# Fitting a nanobody to an SGNH esterase domain

A tyrosine sits in a short strand of this binding site, offering an aromatic ring on a surface rich in charged side chains. It belongs to our target, an SGNH hydrolase-type esterase domain-containing protein from Bacillota.

Target sequence: MKKHIVCFGDSNTHGYCARTGGRFGEEQRWTCLLQNKLGEEYLIIEEGLSGRTTCFSDPIHEGLNGLEYIYPCLMSHEPVDLLVIMLGTNDTKERFGSSAACIALGLKRLVQKAMATVDCWRGGRANILIVTPQNIHPNYARTEIAETMGAGCAQKSEKLAEEFRKIAELMGCHYLDGNKVITAEPNDIDYMHLTEQGHWQLAEALAEDIREILS

Starting nanobody: EVQLLESGGGEVQPGGSLRLSCAASGFTFSINLLSWYRQAPGKQREWVSTIRLSGKTYYAESVKGRFTISRDNAKNTLYLQMSSLRAEDTAVYYCATQLSLSIDPTKEENQDYWGQGTLVTVKP

Predicted starting complex, target first:
């Protein structure tokens, strides 16, 4: 039976391509590259939704609150061998009014709910990898996406890695700082979405980590 | 609160052996990379050995074949078996942990927590 890996994330998990406004293809986005790198013993389950947050309900866009969806997501994909969470980018939006520390508490609550979804876990033991997304580049503020994101997102994003590492440690989760493995800059259209090279670099690192975590 | 407590240091003759232990608490031991470092008097702290979650081990060239790192996840304890000790092995030995699997464990700035160290003295 294949090992099931649920990739729970936002537009950077969905594969939003800033250059085209569309979606990176199955030979480009990191979830599909990861499937190819891991091979037939694994099943990568894509759960990327553009705009998804850890726990914040967006007054403008329904359905983006990760905490509200994590239960049906996990139960629909049982048995789950690993949950990979890469969120936090949209939580930095000015309209949510949250600090990096508050975003980390939102992540903690999401992780707690995932762990409490006891029937989804193969062997009855929750297994979670928290991934800090690539930081938002300050130049995002000069692009059209700034109208949606608001002010202060880059500064907040820079603080997420340390806060998320602390949550991972506290909750007994595996951890990866995307900034340590993605050396490609964010795209030069909106300065917050992964480039094709960024997708490839993330897939490479995740394949290595996942083989070790599930070996 | 994270605690790492080294023990087993002491004085030994050249060619002798010692076994160092690092008792850990306050974090999930089994999912961390675990390393030994050492600092000789007047020198920079240097990497000695790492053991990964899989049990795969890595050693600095200066200790290969003489030192063996191991971990006991049930006891939350990291070990370093040192044999064929030489005067240049005299140092304070530290255990260190890092949560991230993808970051180079041979760099001290990548370690999340450190023990206080145990002194190993190899007589001239």
């Amino acid at each position: 039976m294949k090992k099931h890996i649920v990739c729970f994330g936002d537009s950077n998990t969905h594969g939003y391509c800033a250059r085209t406004g569309g979606r990176f293809g199955e030979e480009q986005r990191w979830t599909c590259l990861l499937q190819n790198k891991l091979g037939e013993e694994y099943l990568i389950i894509e759960e990327g939704l553009s705009g998804r947050t850890t726990c914040f309900s967006d007054p403008i866009h329904e359905g983006l609150n990760g905490l509200e969806y994590i239960y049906p997501c996990l139960m629909s994909h049982e048995p789950v061998d690993l949950l990979v969470i890469m969120l936090g980018t949209n939580d930095t939006k000015e309209r949510f009014g949250s600090s990096a520390a508050c975003i980390a508490l939102g992540l903690k609550r999401l992780v707690q709910k995932a762990m409490a979804t006891v029937d989804c876990w193969r062997g009855g033991r929750a297994n979670i990898l928290i991934v800090t997304p690539q930081n938002i580049h300050p130049n995002y503020a000069r692009t059209e996406i700034a109208e949606t994101m608001g002010a202060g997102c880059a500064q907040k994003s820079e603080k997420l890695a340390e806060e998320f590492r602390k949550i991972a440690e506290l909750m007994g989760c595996h951890y990866l700082d995307g900034n340590k493995v993605i050396t490609a800059e964010p795209n030069d259209i909106d300065y917050m979405h992964l480039t094709e090279q960024g997708h490839w670099q993330l897939a490479e690192a995740l394949a290595e980590d996942i083989r070790e975590i599930l070996s | 609160e994270v605690q790492l407590l080294e023990s087993g240091g002491g004085e030994v003759q050249p060619g002798g052996s010692l076994r160092l232990s690092c008792a850990a608490s306050g974090f999930t031991f089994s999912i961390n990379l675990l390393s030994w470092y050492r600092q000789a008097p007047g020198k920079q702290r240097e990497w000695v050995s790492t053991i990964r979650l899989s049990g795969k081990t890595y050693y600095a060239e200066s200790v290969k074949g003489r030192f063996t790192i191991s971990r006991d996840n049930a006891k939350n304890t990291l070990y370093l078996q040192m044999s064929s000790l030489r005067a240049e092995d005299t140092a304070v030995y530290y255990c260190a942990t890092q949560l991230s699997l993808s970051i180079d464990p041979t760099k001290e700035e990548n370690q999340d927590y450190w023990g206080q160290g145990t002194l190993v003295t190899v007589k001239p």

That tyrosine is the target's Tyr175, and helices at the site contribute Arg165, Glu169, Asp209 and Glu212. Every replacement below is in the 124-residue nanobody, so higher residue numbers always belong to the target. Each step modifies the parent sequence, the best design so far. The structures, and every verdict on binding, are computed rather than measured.

## Step 1: Arginine 52 to tyrosine, serine 54 to arginine, serine 102 to phenylalanine, aspartate 112 to isoleucine

The binder's Arg52 and Asp112 form salt bridges with the target's Glu212 and Arg165, respectively. Ser54 grazes Glu212, and Ser102 hydrogen-bonds to Asp209. Judged against the parent sequence, these replacements confer greatly diminished predicted binding, and they are dropped.

Phe102 rests against Val181, Ala205 and Glu208, and Arg54 reaches Ser215, but both salt bridges disappear. Their loss may outweigh the added packing, though no single replacement can be blamed.

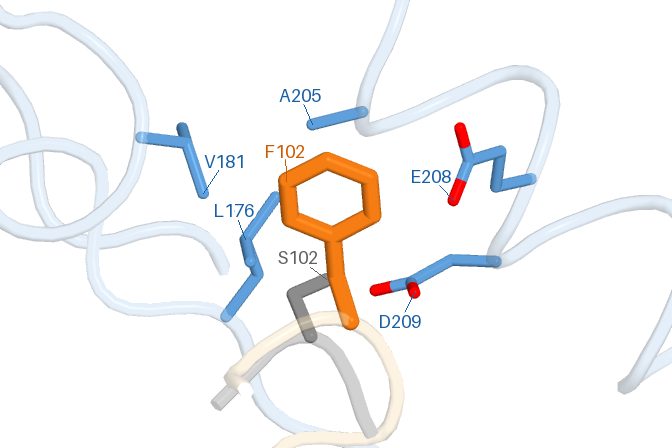
Serine 102 to phenylalanine, with the old side chain gray, the new one orange, and target residues including Val181, Ala205 and Asp209 blue. Dashes in these pictures mark polar contacts in a single prediction; some don't hold up in repeat predictions, and the text doesn't count them.

## Step 2: Isoleucine 31 to arginine

Ile31, in the binding loop CDR1, lies against the target's Gly172, Cys173 and His174. The variant is predicted to be a much worse binder, so isoleucine stays.

No reliable bound arrangement emerges. A long, charged side chain may fit this patch poorly.

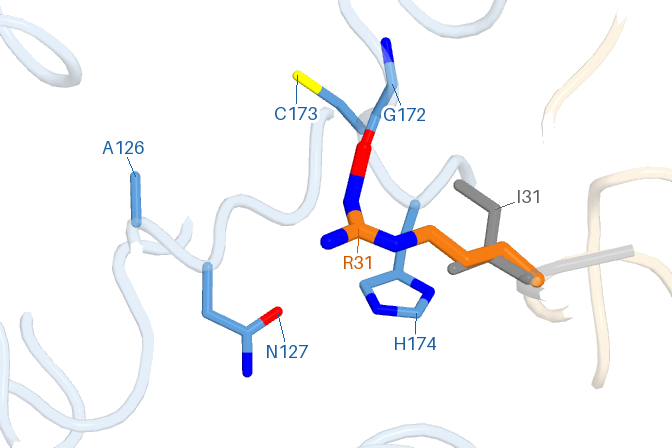
Isoleucine 31 to arginine, near target Gly172, Cys173 and His174.

## Step 3: Leucine 99 to glycine

Leu99, in CDR3, nestles against the target's Ala168, Glu169 and Tyr175. The modelled interaction suffers badly with glycine, and leucine is retained.

The variant cannot be placed with confidence. Removing the side chain probably sacrifices hydrophobic packing and loosens the loop.

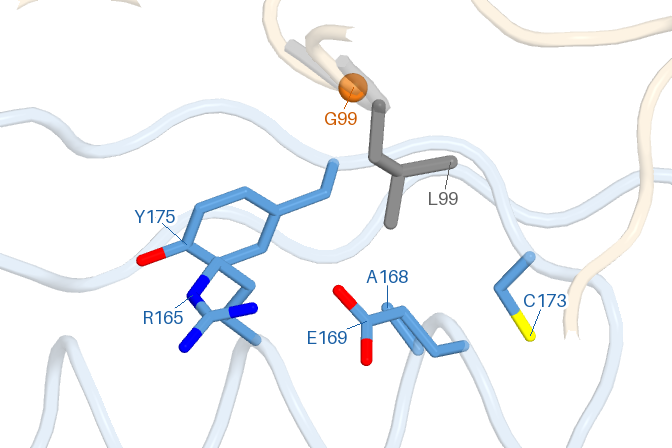
Leucine 99 to glycine, near target Ala168, Glu169 and Tyr175.

## Step 4: Leucine 53 to phenylalanine, serine 54 to arginine, aspartate 112 to serine, tyrosine 113 to valine

In CDR2, Leu53's backbone hydrogen-bonds to the target's Glu212, which Ser54 brushes. Asp112 pairs with Arg165, and Tyr113 hydrogen-bonds to Glu169. Put simply, this variant is expected to stick less tightly, and it is set aside.

Phe53 meets His174, Glu212 and Ile213, and Arg54 adds hydrogen bonds. However, Ser112 loses the salt bridge and Val113 makes no lasting contact, so losses in CDR3 may exceed any gains in CDR2.

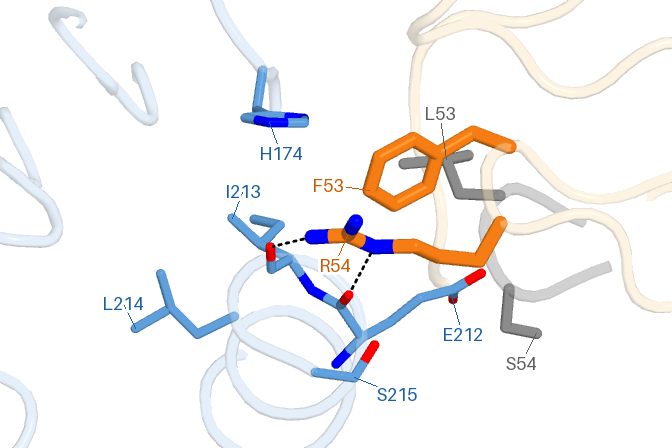
Leucine 53 to phenylalanine and serine 54 to arginine, near target His174, Glu212 and Ser215.

## Step 5: Serine 54 to lysine

Ser54 only skims the target's Glu212. Compared with the parent sequence, lysine confers improved predicted binding, and it is carried forward.

Lys54 makes just glancing contact with Glu212, Ile213 and Ser215, which hardly explains the gain. Longer-range attraction to this acidic region is one possibility.

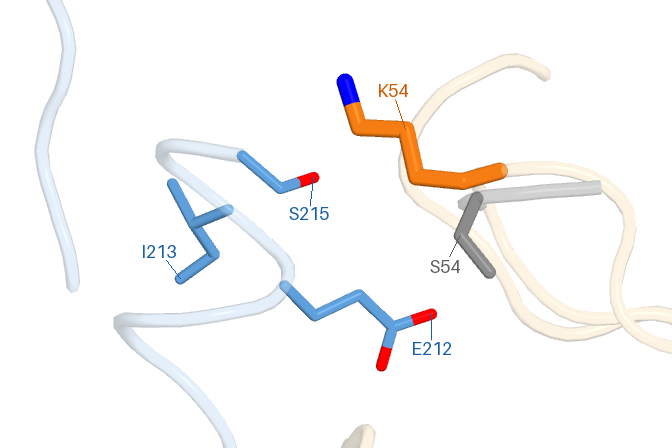
Serine 54 to lysine, near target Glu212, Ile213 and Ser215.

## Step 6: Arginine 52 to serine, serine 100 to valine, serine 102 to arginine, asparagine 110 to tyrosine

Arg52 pairs with the target's Glu212. The others touch lightly in this parent: Ser100 near Tyr175, Ser102 near Asp209, and Asn110 near Lys180. The prediction is a far worse binder, and the set is discarded.

No dependable pose is found. Serine cannot keep Arg52's salt bridge, and the larger CDR3 residues may crowd the interface, but these effects cannot be separated.

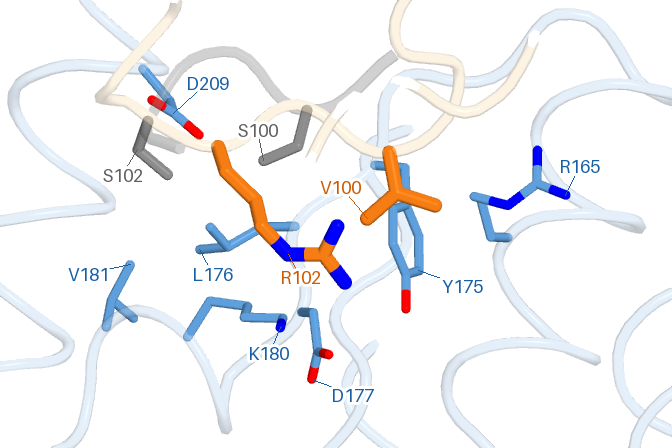
Serine 102 to arginine and serine 100 to valine, overlaid on the parent's pose near target Tyr175, Leu176 and Asp209.

## Step 7: Leucine 33 to isoleucine

Leu33, in CDR1, has no consistent contact with the target. The computed interaction benefits from the replacement, and Ile33 joins the parent sequence.

Ile33 makes no lasting contact either, so the interface offers no explanation. Isoleucine branches closer to the backbone and might influence the loop's shape.

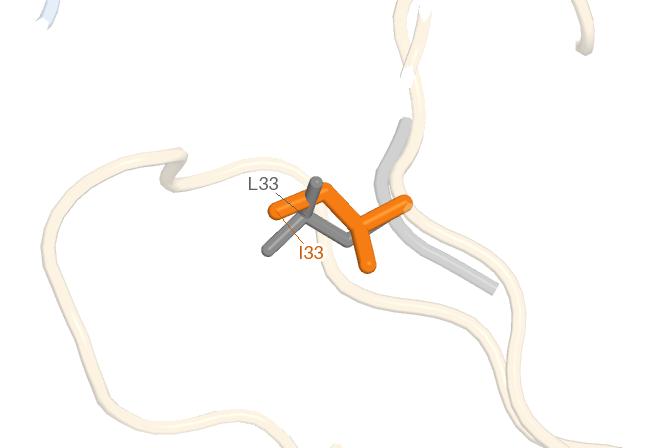
Leucine 33 to isoleucine, with no target residue close enough to draw.

## Step 8: Leucine 53 to glutamate

Leu53 hydrogen-bonds through its backbone to the target's Glu212. In short, glutamate is predicted to make the binder stick far less tightly, so leucine remains.

The bound position becomes uncertain. Glutamate could in principle make the same backbone bond, so repulsion from Glu212 is a plausible cause.

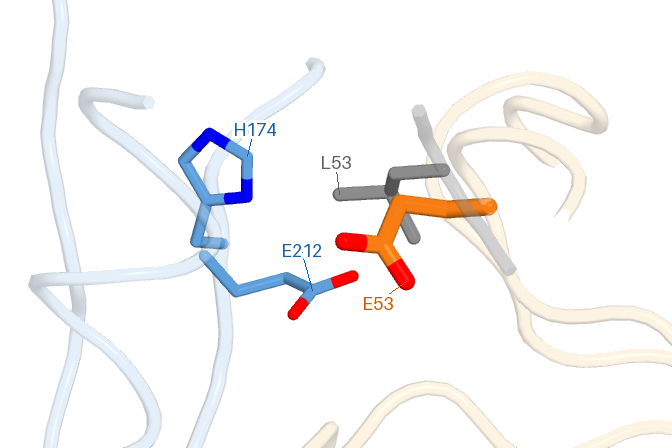
Leucine 53 to glutamate, near target His174 and Glu212.

## Step 9: Threonine 28 to histidine, isoleucine 31 to glutamine, lysine 54 to threonine, leucine 99 to arginine

Thr28 grazes the target's Glu169 and Gly172, while Lys54 skims its C-terminal end. Ile31 covers Gly172 through His174, and Leu99 meets Ala168 and Tyr175. Relative to the parent sequence, the combination confers sharply diminished predicted binding and is rejected.

There is no trustworthy pose to inspect. As in step 3, losing Leu99's packing is a suspect, though any of the replacements could contribute.

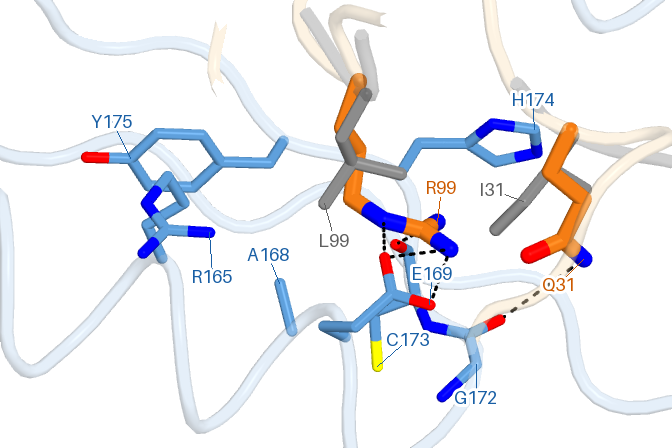
Leucine 99 to arginine and isoleucine 31 to glutamine, near target Ala168, His174 and Tyr175.

## Step 10: Isoleucine 31 to asparagine, asparagine 32 to histidine, tyrosine 58 to glutamate, isoleucine 103 to valine

Ile31 rests on the target's Gly172 through His174, and Ile103 on Lys180. Neither Asn32 nor Tyr58 holds a steady contact. This variant is predicted to be a better binder and becomes the parent sequence.

Asn31 hydrogen-bonds to the backbone of Gly172 and Cys173 while still touching His174. His32 leans on Glu169 and hydrogen-bonds to it. Val103 keeps the Lys180 contact, and Glu58 stays disengaged. Elsewhere, Thr28 gains a bond to Glu169, and Ser100 engages Tyr175 and Asp177. The richer hydrogen bonding probably helps, but credit belongs to the whole set.

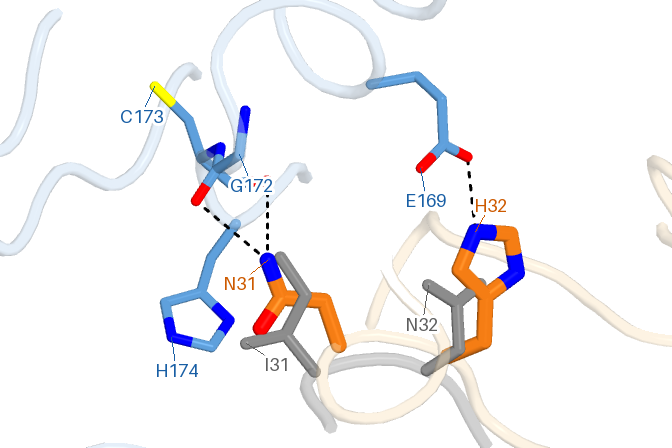
Isoleucine 31 to asparagine and asparagine 32 to histidine, near target Glu169, Gly172, Cys173 and His174.

## Step 11: Threonine 28 to arginine, asparagine 31 to tyrosine, serine 100 to leucine, valine 103 to glutamate

Thr28's backbone bonds to the target's Glu169, Asn31 and Ser100 bond to target backbone, and Val103 touches Lys180. The modelled interaction suffers severely, and the parent sequence stands.

Tyr31 and Leu100 still pack against the target but lose their hydrogen bonds. Arg28 bonds to Gly172 yet approaches the target's similarly charged Arg125, and Glu103 scarcely reaches Lys180. Lost bonds and repulsion may both matter.

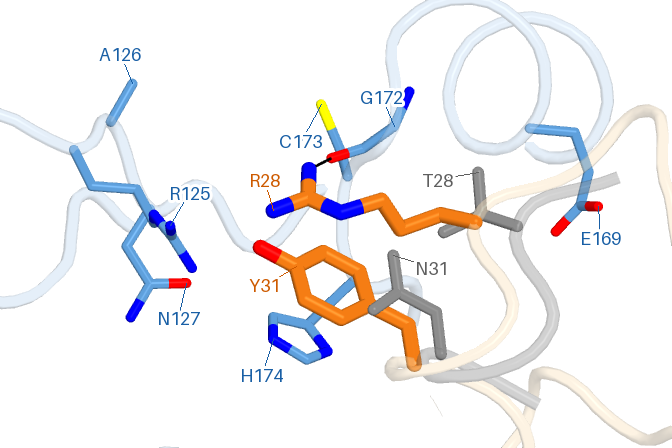
Asparagine 31 to tyrosine and threonine 28 to arginine, near target Arg125, Gly172 and His174.

## Step 12: Histidine 32 to lysine, arginine 52 to lysine, lysine 54 to histidine, aspartate 112 to glutamate

His32 bonds to the target's Glu169, and Lys54 now bonds to the backbone of Ile213 and Ser215. Arg52 and Asp112 hold their salt bridges. Put simply, the variant is expected to stick much less tightly, and it is dropped.

Lys32 gains a salt bridge to Glu169, and His54 bonds to Glu212's backbone. Lys52 and Glu112, however, lose their bridges despite keeping their charges, which suggests that reach and geometry matter too.

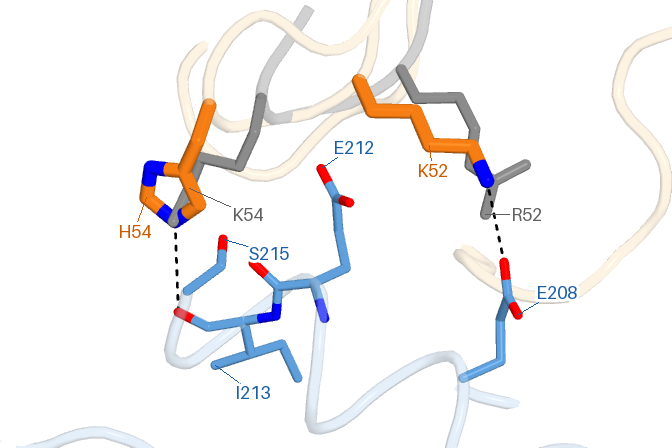
Lysine 54 to histidine and arginine 52 to lysine, near target Glu212, Ile213 and Ser215.

## Step 13: Phenylalanine 27 to asparagine

Phe27, in CDR1, lies against the target's Glu169. Judged against the parent sequence, asparagine confers diminished predicted binding, so phenylalanine stays.

Asn27 bonds to Glu169's backbone, but Thr28 loses its bond and His32 its packing there. The ring may help position its neighbors.

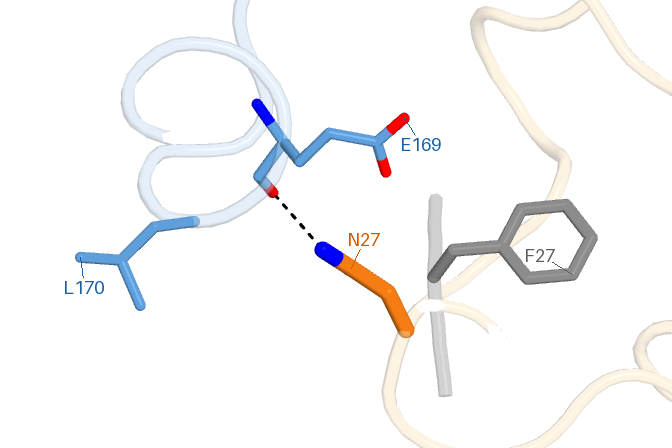
Phenylalanine 27 to asparagine, near target Glu169 and Leu170.

## Step 14: Serine 102 to tyrosine

Ser102 hydrogen-bonds to the target's Asp209 and the backbone of Ala205. By computation this is probably a neutral change, and serine is kept.

Tyr102 settles against Val181 and Ala205, while serine's bonds vanish, along with some from Lys54 and Ser100. New packing appears roughly to offset the lost hydrogen bonding.

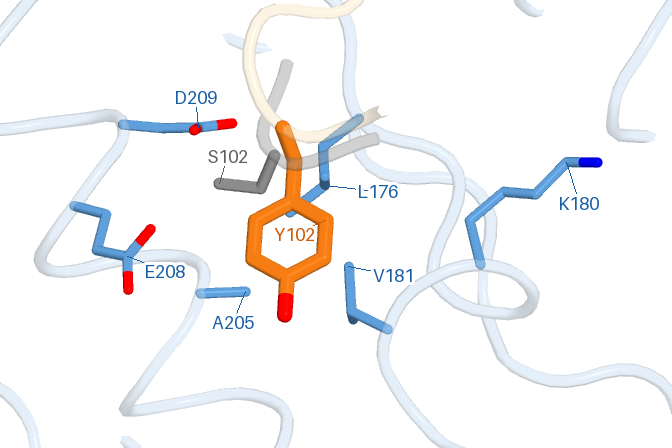
Serine 102 to tyrosine, near target Val181, Ala205 and Asp209.

## Step 15: Histidine 32 to arginine

His32 both rests on and hydrogen-bonds to the target's Glu169. The predicted interaction suffers greatly with arginine, and histidine remains.

Arg32 forms a salt bridge with Glu169, but Thr28's bond to that residue, Asn31's bond to Gly172 and Ser100's contact with Tyr175 disappear. The longer side chain seems to gain its charge pair at the expense of the surrounding fit.

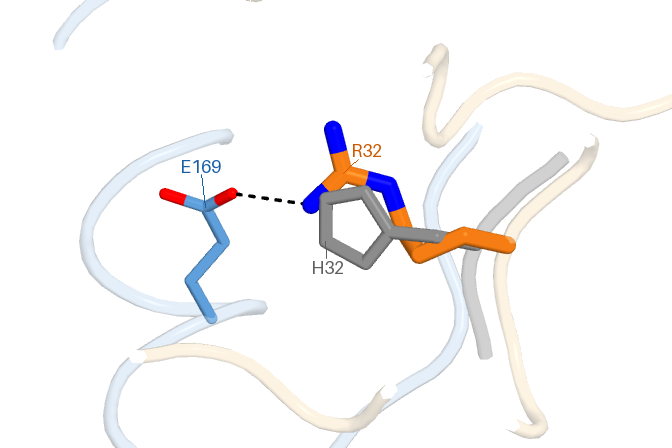
Histidine 32 to arginine, near target Glu169.

## What this target wants

The best design comes from step 10 and is predicted to bind far better than the start, with a confidently modelled interface. It carries Lys54, Ile33, Asn31, His32, Glu58 and Val103.

Final sequence: EVQLLESGGGEVQPGGSLRLSCAASGFTFSNHILSWYRQAPGKQREWVSTIRLKGKTEYAESVKGRFTISRDNAKNTLYLQMSSLRAEDTAVYYCATQLSLSVDPTKEENQDYWGQGTLVTVKP

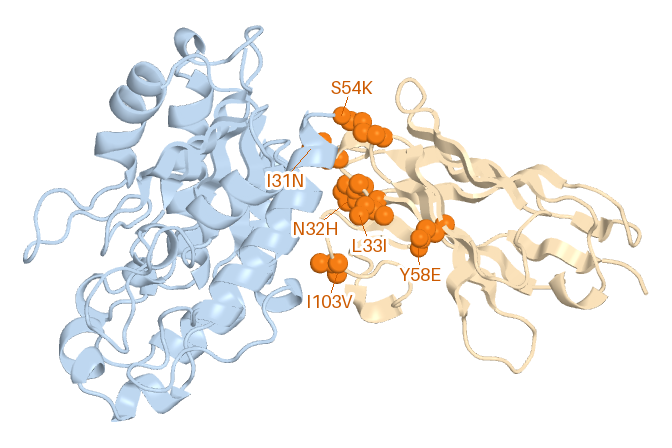
The final complex, with the target pale blue, the binder pale orange, and side chains that differ from the start as orange spheres.

Around the target's Tyr175, the predictions favor a closely fitted CDR3. Leu99 supplies hydrophobic packing, while Ser100 and Leu101 hydrogen-bond to the strand's backbone. Position 102 accepts either serine or tyrosine.

In CDR1, they favor aromatic Phe27 and hydrogen-bonding His32 against the target's Glu169, which CDR3's Tyr113 also engages. Compact, polar Asn31 suits the nearby target backbone, although its contribution is never isolated. Isoleucine is preferred to leucine at 33.

Among charged residues, they favor Lys54 near the target's C-terminus, Arg52 opposite Glu212, and Asp112 opposite Arg165, though the evidence for those two bridges comes from combined replacements. They disfavor glutamate at 53, glycine at 99, and arginine at 31 or 32. On this surface, a new salt bridge is not expected to pay if it disturbs the contacts around it.